User: The target is the HTH-type transcriptional repressor YtrA, and the binder is a 66-residue minibinder.
Target sequence: MNIIISNSSQEPIYEQIYKQIKNSIIMGEIKTGELLPSIRNLARELQISVITSKRAYEELERDGFIETVPGRGSYVSEQSAEMLKEKRMRMVEEKLFEIVSDSKMLGISLAELHQMLDLIFGEE
Starting binder sequence: PDEDDYDLTEEELMEIAKEEYAKMVKKIVKSGDEKAYKTFKKNLKADADEEFYNYVMKLYEEEKNQ
Every structure here is computed, and whether an edit helps or hurts binding is likewise a computational prediction that no measurement has confirmed. The first candidate carries D47N, in helix 2 of the binder. What does this edit do?

Advisor: It is predicted to be damaging. In the starting design, the binder's Asp47 packs on the target's Tyr14 and Thr52 and hydrogen-bonds to Thr52. Asn47 keeps only the packing on Thr52. Elsewhere, the binder's Tyr6 loses a hydrogen bond to the backbone of Leu36 and its packing on Gly73. Asparagine is close to aspartate in size but uncharged, so the likely lesson is that similar shape alone does not preserve this contact. The starting design remains the working design.

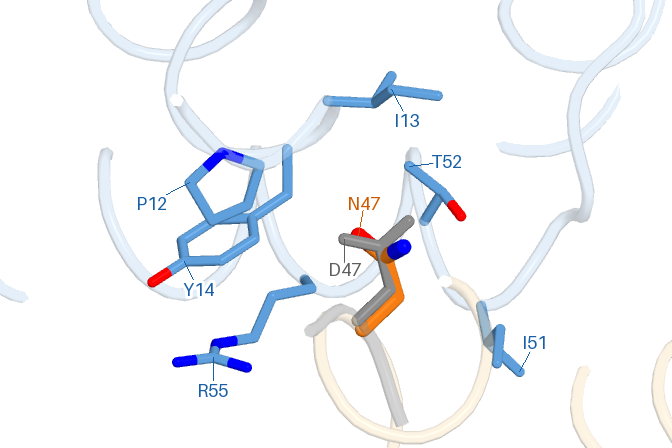
Close-up of D47N, with the old side chain in gray, the new one in orange and the target's Pro12, Ile13, Tyr14, Ile51, Thr52 and Arg55 in blue. Only one of the repeated predictions is pictured each time, with dashes for its possible hydrogen bonds; a bond that most other predictions lack is treated as absent in the text.

User: Next is A17S, on helix 1 of the binder. It adds just one hydroxyl group. How does the candidate fare?

Advisor: It is expected to be a weaker binder than the working design. Ala17 sits against the target's Ile51, a small nonpolar side chain meeting a larger nonpolar one. With Ser17 the model no longer settles on a reliable placement for the binder, so the new contacts can't be read. A plausible reason is that a polar hydroxyl suits the neighborhood of Ile51 less well than a plain methyl group. Ala17 stays.

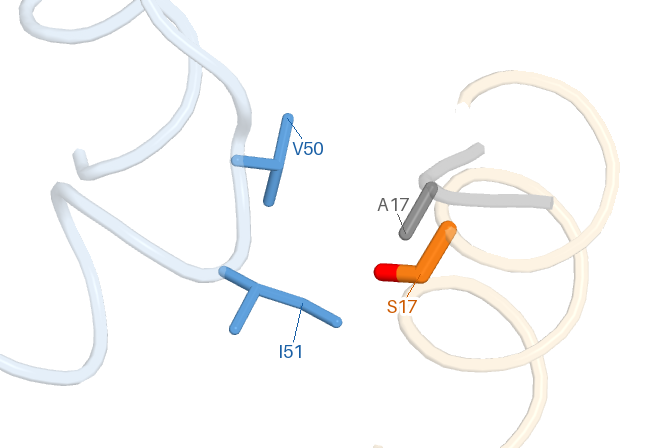
Close-up of A17S, showing the target's Val50 and Ile51.

User: The next candidate has two edits, D7N/D47A. Residue 7 is in the loop before helix 1, and residue 47 is the helix 2 position from the first trial. What happens?

Advisor: The pair is predicted to be advantageous, and it becomes the working design. Residue 7 makes only marginal contact with the target's Gly71, as Asp or as Asn. At position 47 the change is larger: Asp47 gives up its hydrogen bond to Thr52 and its packing on Tyr14 and Thr52, while Ala47 packs on Ile51 instead. Nearby, the binder's Asn43 gains a hydrogen bond to the backbone of Ile13, and Ala46 now packs on Tyr14. A small nonpolar side chain may fit better beside Ile51, but the two edits arrive together, so this trial can't say how much each contributes.

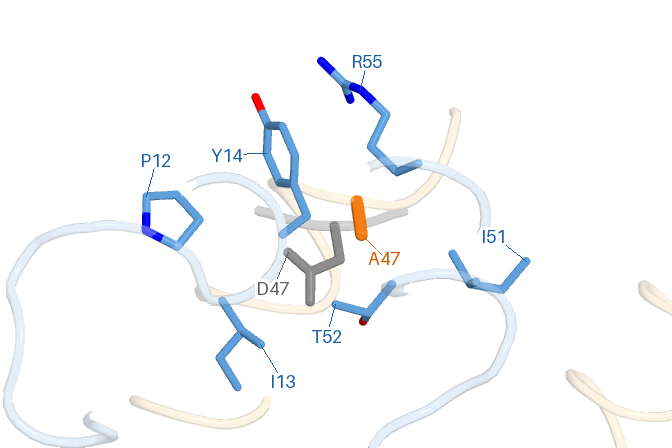
Close-up of D47A, from the candidate D7N/D47A, with the target's Pro12, Ile13, Tyr14, Ile51, Thr52 and Arg55.

User: On that new working design, the next candidate is Y6M/F52Y. Tyr6 is in the N-terminal loop and Phe52 is in helix 3. What is the prediction?

Advisor: This candidate is expected to be a much weaker binder. Tyr6 has many contacts to lose: it packs on the target's Leu35, Pro37, Ser38, Arg72 and Gly73, and hydrogen-bonds to the backbone of Leu36. Phe52 packs on Ile51. The model finds no dependable pose for the double variant, so neither replacement's contacts are known. Methionine lacks both the aromatic ring and the hydroxyl of tyrosine, while F52Y adds a polar group beside a nonpolar residue. Either could contribute, and the trial doesn't separate them. Both edits are dropped.

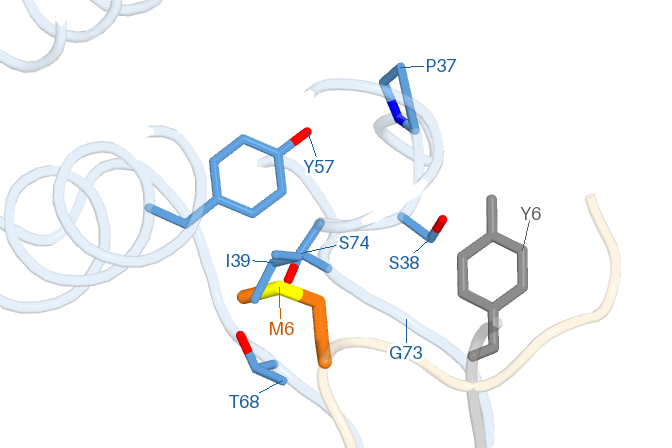
Close-up of Y6M, from the candidate Y6M/F52Y, laid onto the earlier design's pose, with the target's Pro37, Ser38, Ile39, Tyr57, Thr68, Gly73 and Ser74.

User: Now K30E, toward the end of helix 1. It swaps a positive charge for a negative one. Does that matter?

Advisor: It is predicted to be tolerated, with binding about the same. Neither Lys30 nor Glu30 makes a lasting contact with the target, which probably explains why even a reversal of charge has so little effect. As there is no gain, the working design keeps Lys30.

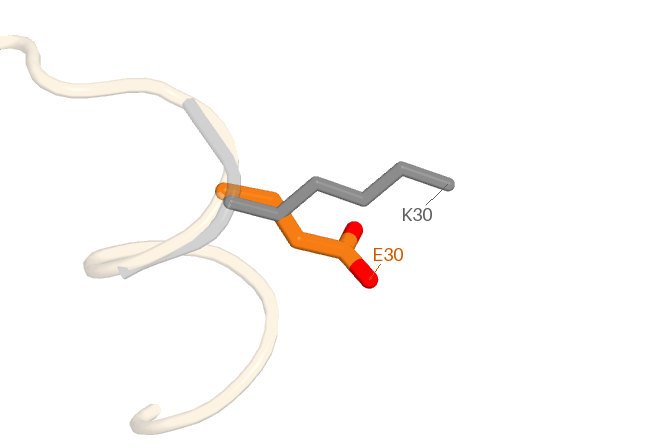
Close-up of K30E, where no target residue is close enough to be drawn.

User: The next edit is K42Y, in helix 2. Lys42 hydrogen-bonds to the backbone of the target's Ser9. What does tyrosine do there?

Advisor: It is predicted to bind more tightly than the working design, and the edit is carried forward. Tyr42 hydrogen-bonds to the backbone of Gln10 instead of Ser9, and it also packs on Pro12. Some neighbors shift too: the binder's Tyr21 gains a hydrogen bond to Ser49 and packing on Ile51, Ala47 reaches Arg55, and Glu20 loses its hydrogen bond to Ser49. Since this is a single edit, the predicted gain belongs to it. The likely reason is that an aromatic ring offers proline a better packing surface than a flexible, charged lysine chain.

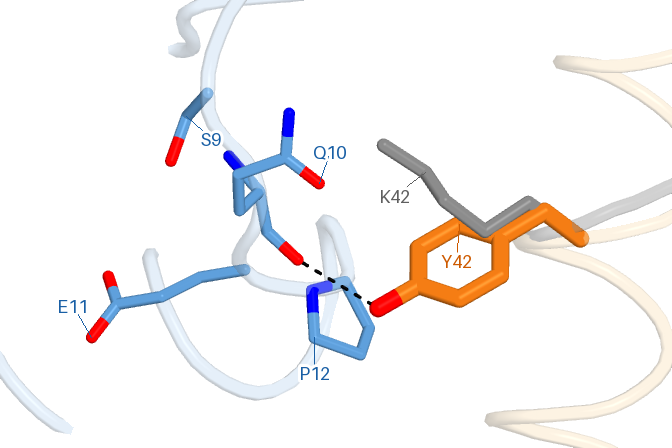
Close-up of K42Y, with the target's Ser9, Gln10, Glu11 and Pro12.

User: A47D now puts the original aspartate back at position 47, while the rest of the working design stays. How does it compare?

Advisor: The return to aspartate is predicted to be damaging. Ala47 packs on Ile51 and Arg55. Asp47 trades those contacts for packing on Thr52 and a hydrogen bond to it. Around it, Glu20 regains its hydrogen bond to Ser49 while Tyr21 loses its own. So a hydrogen bond gained at position 47 doesn't make up for the change, perhaps because a charged side chain replaces a nonpolar one beside Ile51. This single edit also supports the idea that D47A helps in the earlier pair. Ala47 stays.

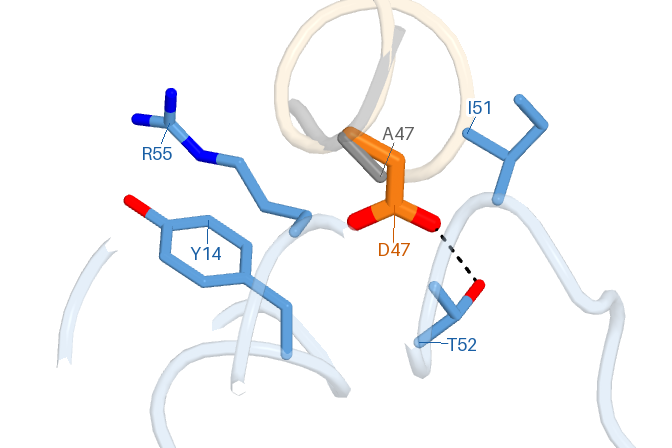
Close-up of A47D, with the target's Tyr14, Ile51, Thr52 and Arg55.

User: Next comes E20Q/Y42F. The first edit neutralizes a charge in helix 1, and the second removes the hydroxyl from the tyrosine in helix 2. What is the outcome?

Advisor: Together they are expected to give a stronger binder, and both enter the working design. Gln20 keeps what Glu20 has: packing on Ser49 and Val50, and a hydrogen bond to the backbone of Val50. Phe42 loses the hydrogen bond to the backbone of Gln10, but it still packs on Pro12 and adds Glu11. One reading is that position 20 needs a polar side chain more than a negative charge, while the ring matters more than the hydroxyl at position 42. The gain can't be divided between the two edits.

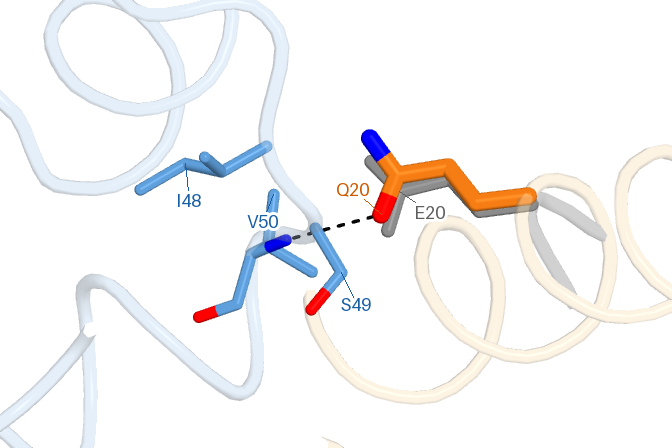
Close-up of E20Q, from the candidate E20Q/Y42F, with the target's Ile48, Ser49 and Val50.

User: The following candidate is L13Y/F42I. It places an aromatic side chain in helix 1 and removes one from helix 2. Is that exchange favorable?

Advisor: No, the candidate is predicted to bind more weakly. Leu13 packs on the target's Ile39, whereas Tyr13 turns to Val50, Ile51 and Lys54. Phe42 packs on Glu11 and Pro12, but Ile42 has no lasting contact with the target. Tyr6 also loses Pro37, and Met14 loses Ile51. Isoleucine is nonpolar but has no ring, so the loss at position 42 fits the idea that aromaticity counts there. The new contacts of Tyr13 don't rescue the pair, though its own effect remains unknown. Leu13 and Phe42 are kept.

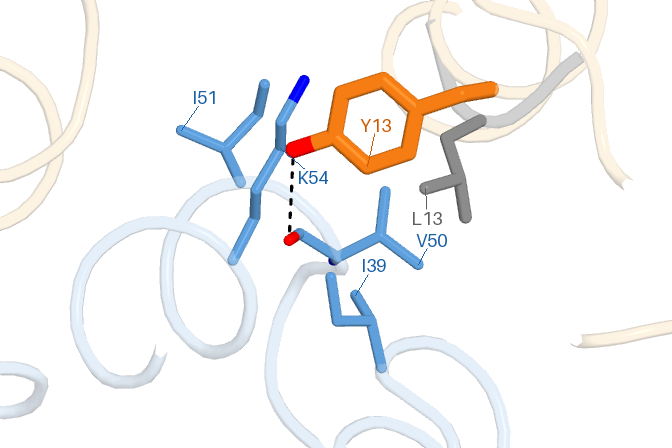
Close-up of L13Y, from the candidate L13Y/F42I, with the target's Ile39, Val50, Ile51 and Lys54.

User: N43K/A48K adds two lysines, one in helix 2 and one in the loop just after it. What do the predictions say?

Advisor: They say this is strongly damaging. Asn43 packs on the target's Ile13 and hydrogen-bonds to its backbone, while Ala48 has only a slight contact with Ile51. With both lysines in place, the binder's predicted position is no longer trustworthy, so their contacts are unknown. Lysine is longer than either original residue and charged, which may suit these close surroundings poorly. Whether one lysine or both cause the loss is unresolved. The working design is unchanged.

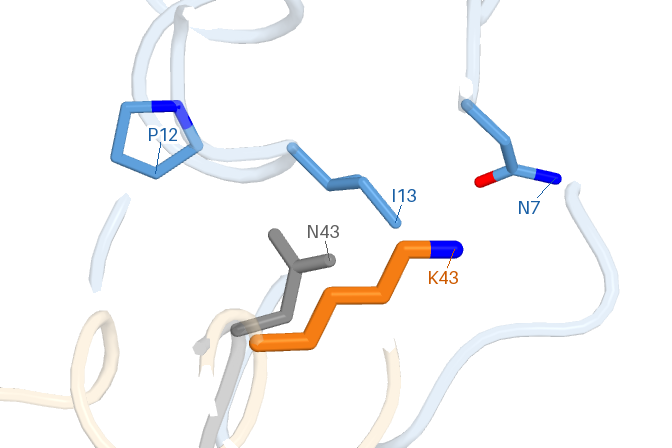
Close-up of N43K, from the candidate N43K/A48K, laid onto the earlier design's pose, with the target's Asn7, Pro12 and Ile13.

User: Position 17 comes up again, this time with A17K. What does a long, charged side chain do there?

Advisor: It is expected to make a much weaker binder. Ala17 still packs on Ile51 in the working design, and with Lys17 the model again gives no reliable pose. The likely cause is that lysine brings both bulk and charge to a place occupied by a small nonpolar side chain. Serine is also predicted to be damaging here, though less severely. Alanine remains.

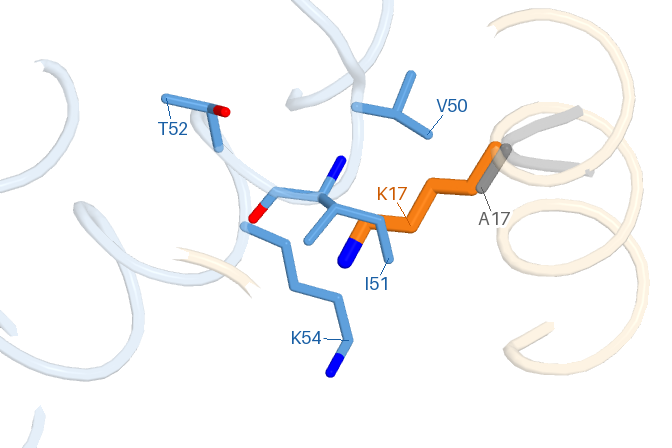
Close-up of A17K, laid onto the earlier design's pose, with the target's Val50, Ile51, Thr52 and Lys54.

User: D2E lengthens an acidic side chain near the binder's N-terminus. Does the extra reach change anything?

Advisor: Hardly: the edit is predicted to be tolerated, with no clear change in binding. Asp2 lies at the fringe of the interface, with slight contact to the target's Asn41 and Arg44. Glu2 touches only Asn41, again slightly. The charge is the same and little contact is at stake, which probably accounts for the flat result. Asp2 stays.

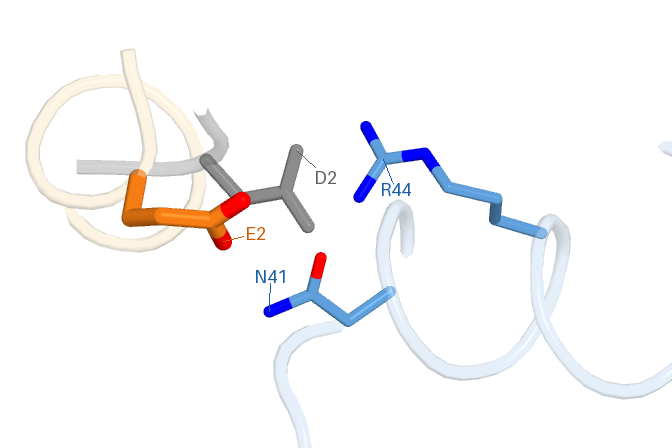
Close-up of D2E, with the target's Asn41 and Arg44.

User: A46G/A47Q changes two neighboring alanines in helix 2, making one smaller and the other larger. How does this candidate do?

Advisor: It is predicted to bind far more weakly. Ala46 packs on the target's Pro12 and Tyr14, and its backbone hydrogen-bonds to Arg55. Gly46 keeps that backbone bond but loses the packing, as expected when the side chain is removed. Gln47 actually gains contacts, with packing on Ile51, Thr52 and Arg55 and a hydrogen bond to Thr52. Elsewhere, Tyr6 loses Pro37, Tyr21 loses Ile51, and the binder's Glu10 ends up near the target's Glu58, a like charge. More contacts at position 47 clearly don't guarantee a better candidate, but the two edits can't be judged separately. Both alanines are retained.

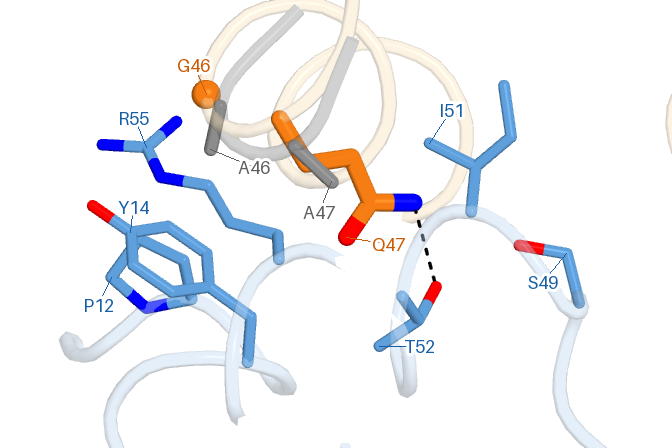
Close-up of A46G/A47Q, with the target's Pro12, Tyr14, Ser49, Ile51, Thr52 and Arg55.

User: The next candidate is E10Y/A17V, with both edits in helix 1. Valine at least keeps position 17 nonpolar. Is that enough?

Advisor: Not in this combination, which is predicted to be strongly damaging. Glu10 forms a salt bridge with the target's Lys54, and tyrosine has no negative charge to maintain it. Ala17 packs on Ile51, and valine is bulkier. No trustworthy pose emerges, so the new contacts are unknown. The lost charge pairing is a likely contributor, but the added bulk at position 17 may matter as well. The working design keeps Glu10 and Ala17.

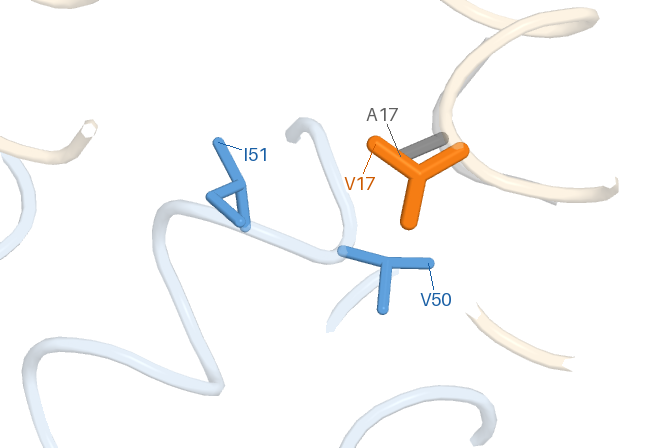
Close-up of A17V, from the candidate E10Y/A17V, with the target's Val50 and Ile51.

User: Q20E/A47D restores the starting residues at two positions at once. What is predicted?

Advisor: This candidate is expected to be a much weaker binder, and the binder sits differently on the target. Gln20 packs on Ser49 and Val50 and hydrogen-bonds to the backbone of Val50. In the new pose, Glu20 instead forms a salt bridge with Arg44. Asp47 gives up Ile51 and Arg55 for packing on Thr52, with hydrogen bonds to Thr52 and to the backbone of Ser49. The new polar contacts evidently don't compensate, but because the whole pose moves, the contacts don't show which edit is responsible. Gln20 and Ala47 stay.

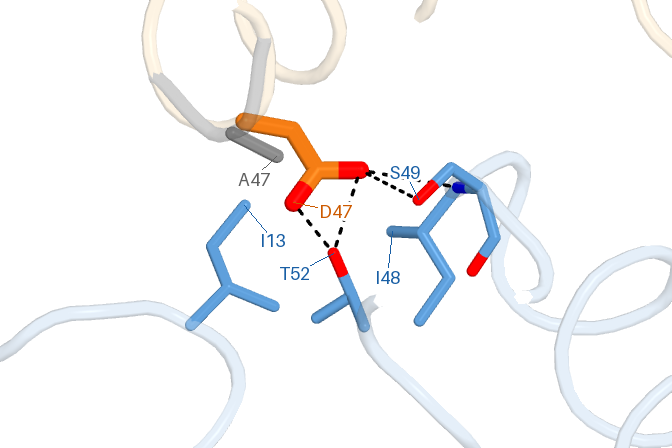
Close-up of A47D, from the candidate Q20E/A47D, with the old binder laid onto the new pose and the target's Ile13, Ile48, Ser49 and Thr52.

User: And D5I/F52A? Asp5 is in the N-terminal loop and Phe52 is in helix 3.

Advisor: The pair is predicted to be strongly damaging. Asp5 packs on the target's Arg40 and forms salt bridges with Arg40 and Arg44. Isoleucine has no charge with which to replace them. Phe52 packs on Ile51, and alanine offers far less surface for that. The model gives no dependable pose, and the two losses can't be weighed against each other. Neither edit is adopted.

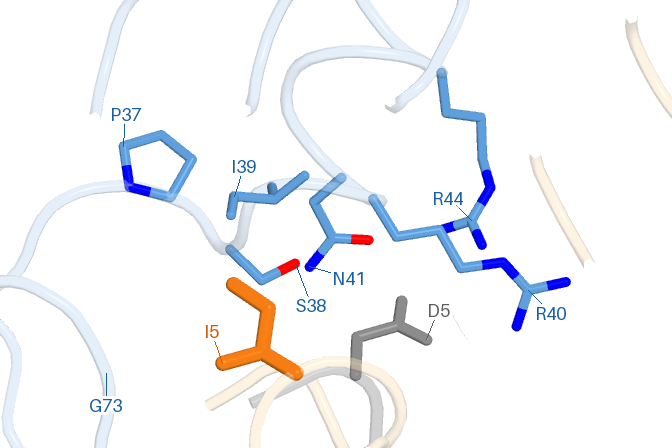
Close-up of D5I, from the candidate D5I/F52A, laid onto the earlier design's pose, with the target's Pro37, Ser38, Ile39, Arg40, Asn41, Arg44 and Gly73.

User: Which design is the best overall, then?

Advisor: It is the working design that carries D7N/E20Q/K42F/D47A relative to the start. It is predicted to bind far more tightly than the starting design, and its modelled interface is confident.
Final binder sequence: PDEDDYNLTEEELMEIAKEQYAKMVKKIVKSGDEKAYKTFKFNLKAAADEEFYNYVMKLYEEEKNQ

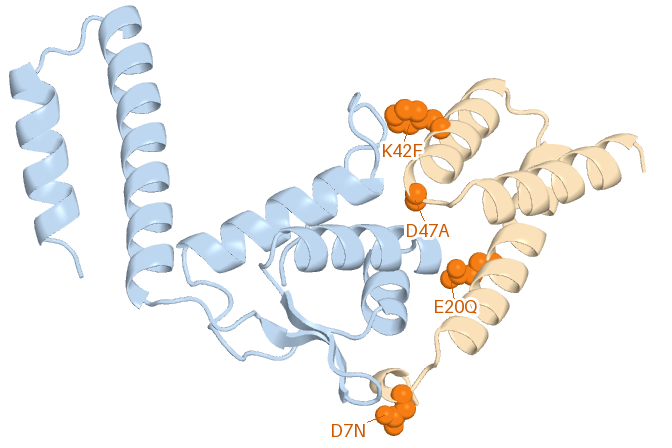
The whole final complex, with the target in pale blue, the binder in pale orange and the side chains that differ from the start as orange spheres.

User: What does this target want from a binder?

Advisor: The predictions favor small nonpolar side chains where helices 1 and 2 of the binder meet the target's Ile51. Alanine is best among the residues tried at positions 17 and 47. At 17, serine and lysine are each damaging alone, and valine fails alongside E10Y. At 47, asparagine and aspartate are each damaging alone, and glutamine fails alongside A46G. An extra hydrogen bond to Thr52 is not worth pursuing there for its own sake.

Position 42 favors an aromatic ring against Pro12. Tyrosine improves on lysine, and phenylalanine does well together with E20Q, while isoleucine loses contact in a weaker pair. At position 20, glutamine keeps the polar contact with the backbone of Val50 without a charge, though its separate benefit is unproven.

The target's positive residues appear to want acidic partners: Asp5 for Arg40 and Arg44, and Glu10 for Lys54. Tyr6 covers a broad patch from Leu35 to Gly73, Leu13 packs on Ile39, Asn43 holds Ile13, Ala46 packs on Pro12 and Tyr14, and Phe52 packs on Ile51. Keeping all of these is the cautious choice, but each was changed only in combination, so their individual importance remains uncertain.

The predictions advise against bulk or charge at position 17, and against giving up the acidic and aromatic contacts without a replacement. Positions 2 and 30 tolerate the edits tried, so they offer freedom but little predicted gain.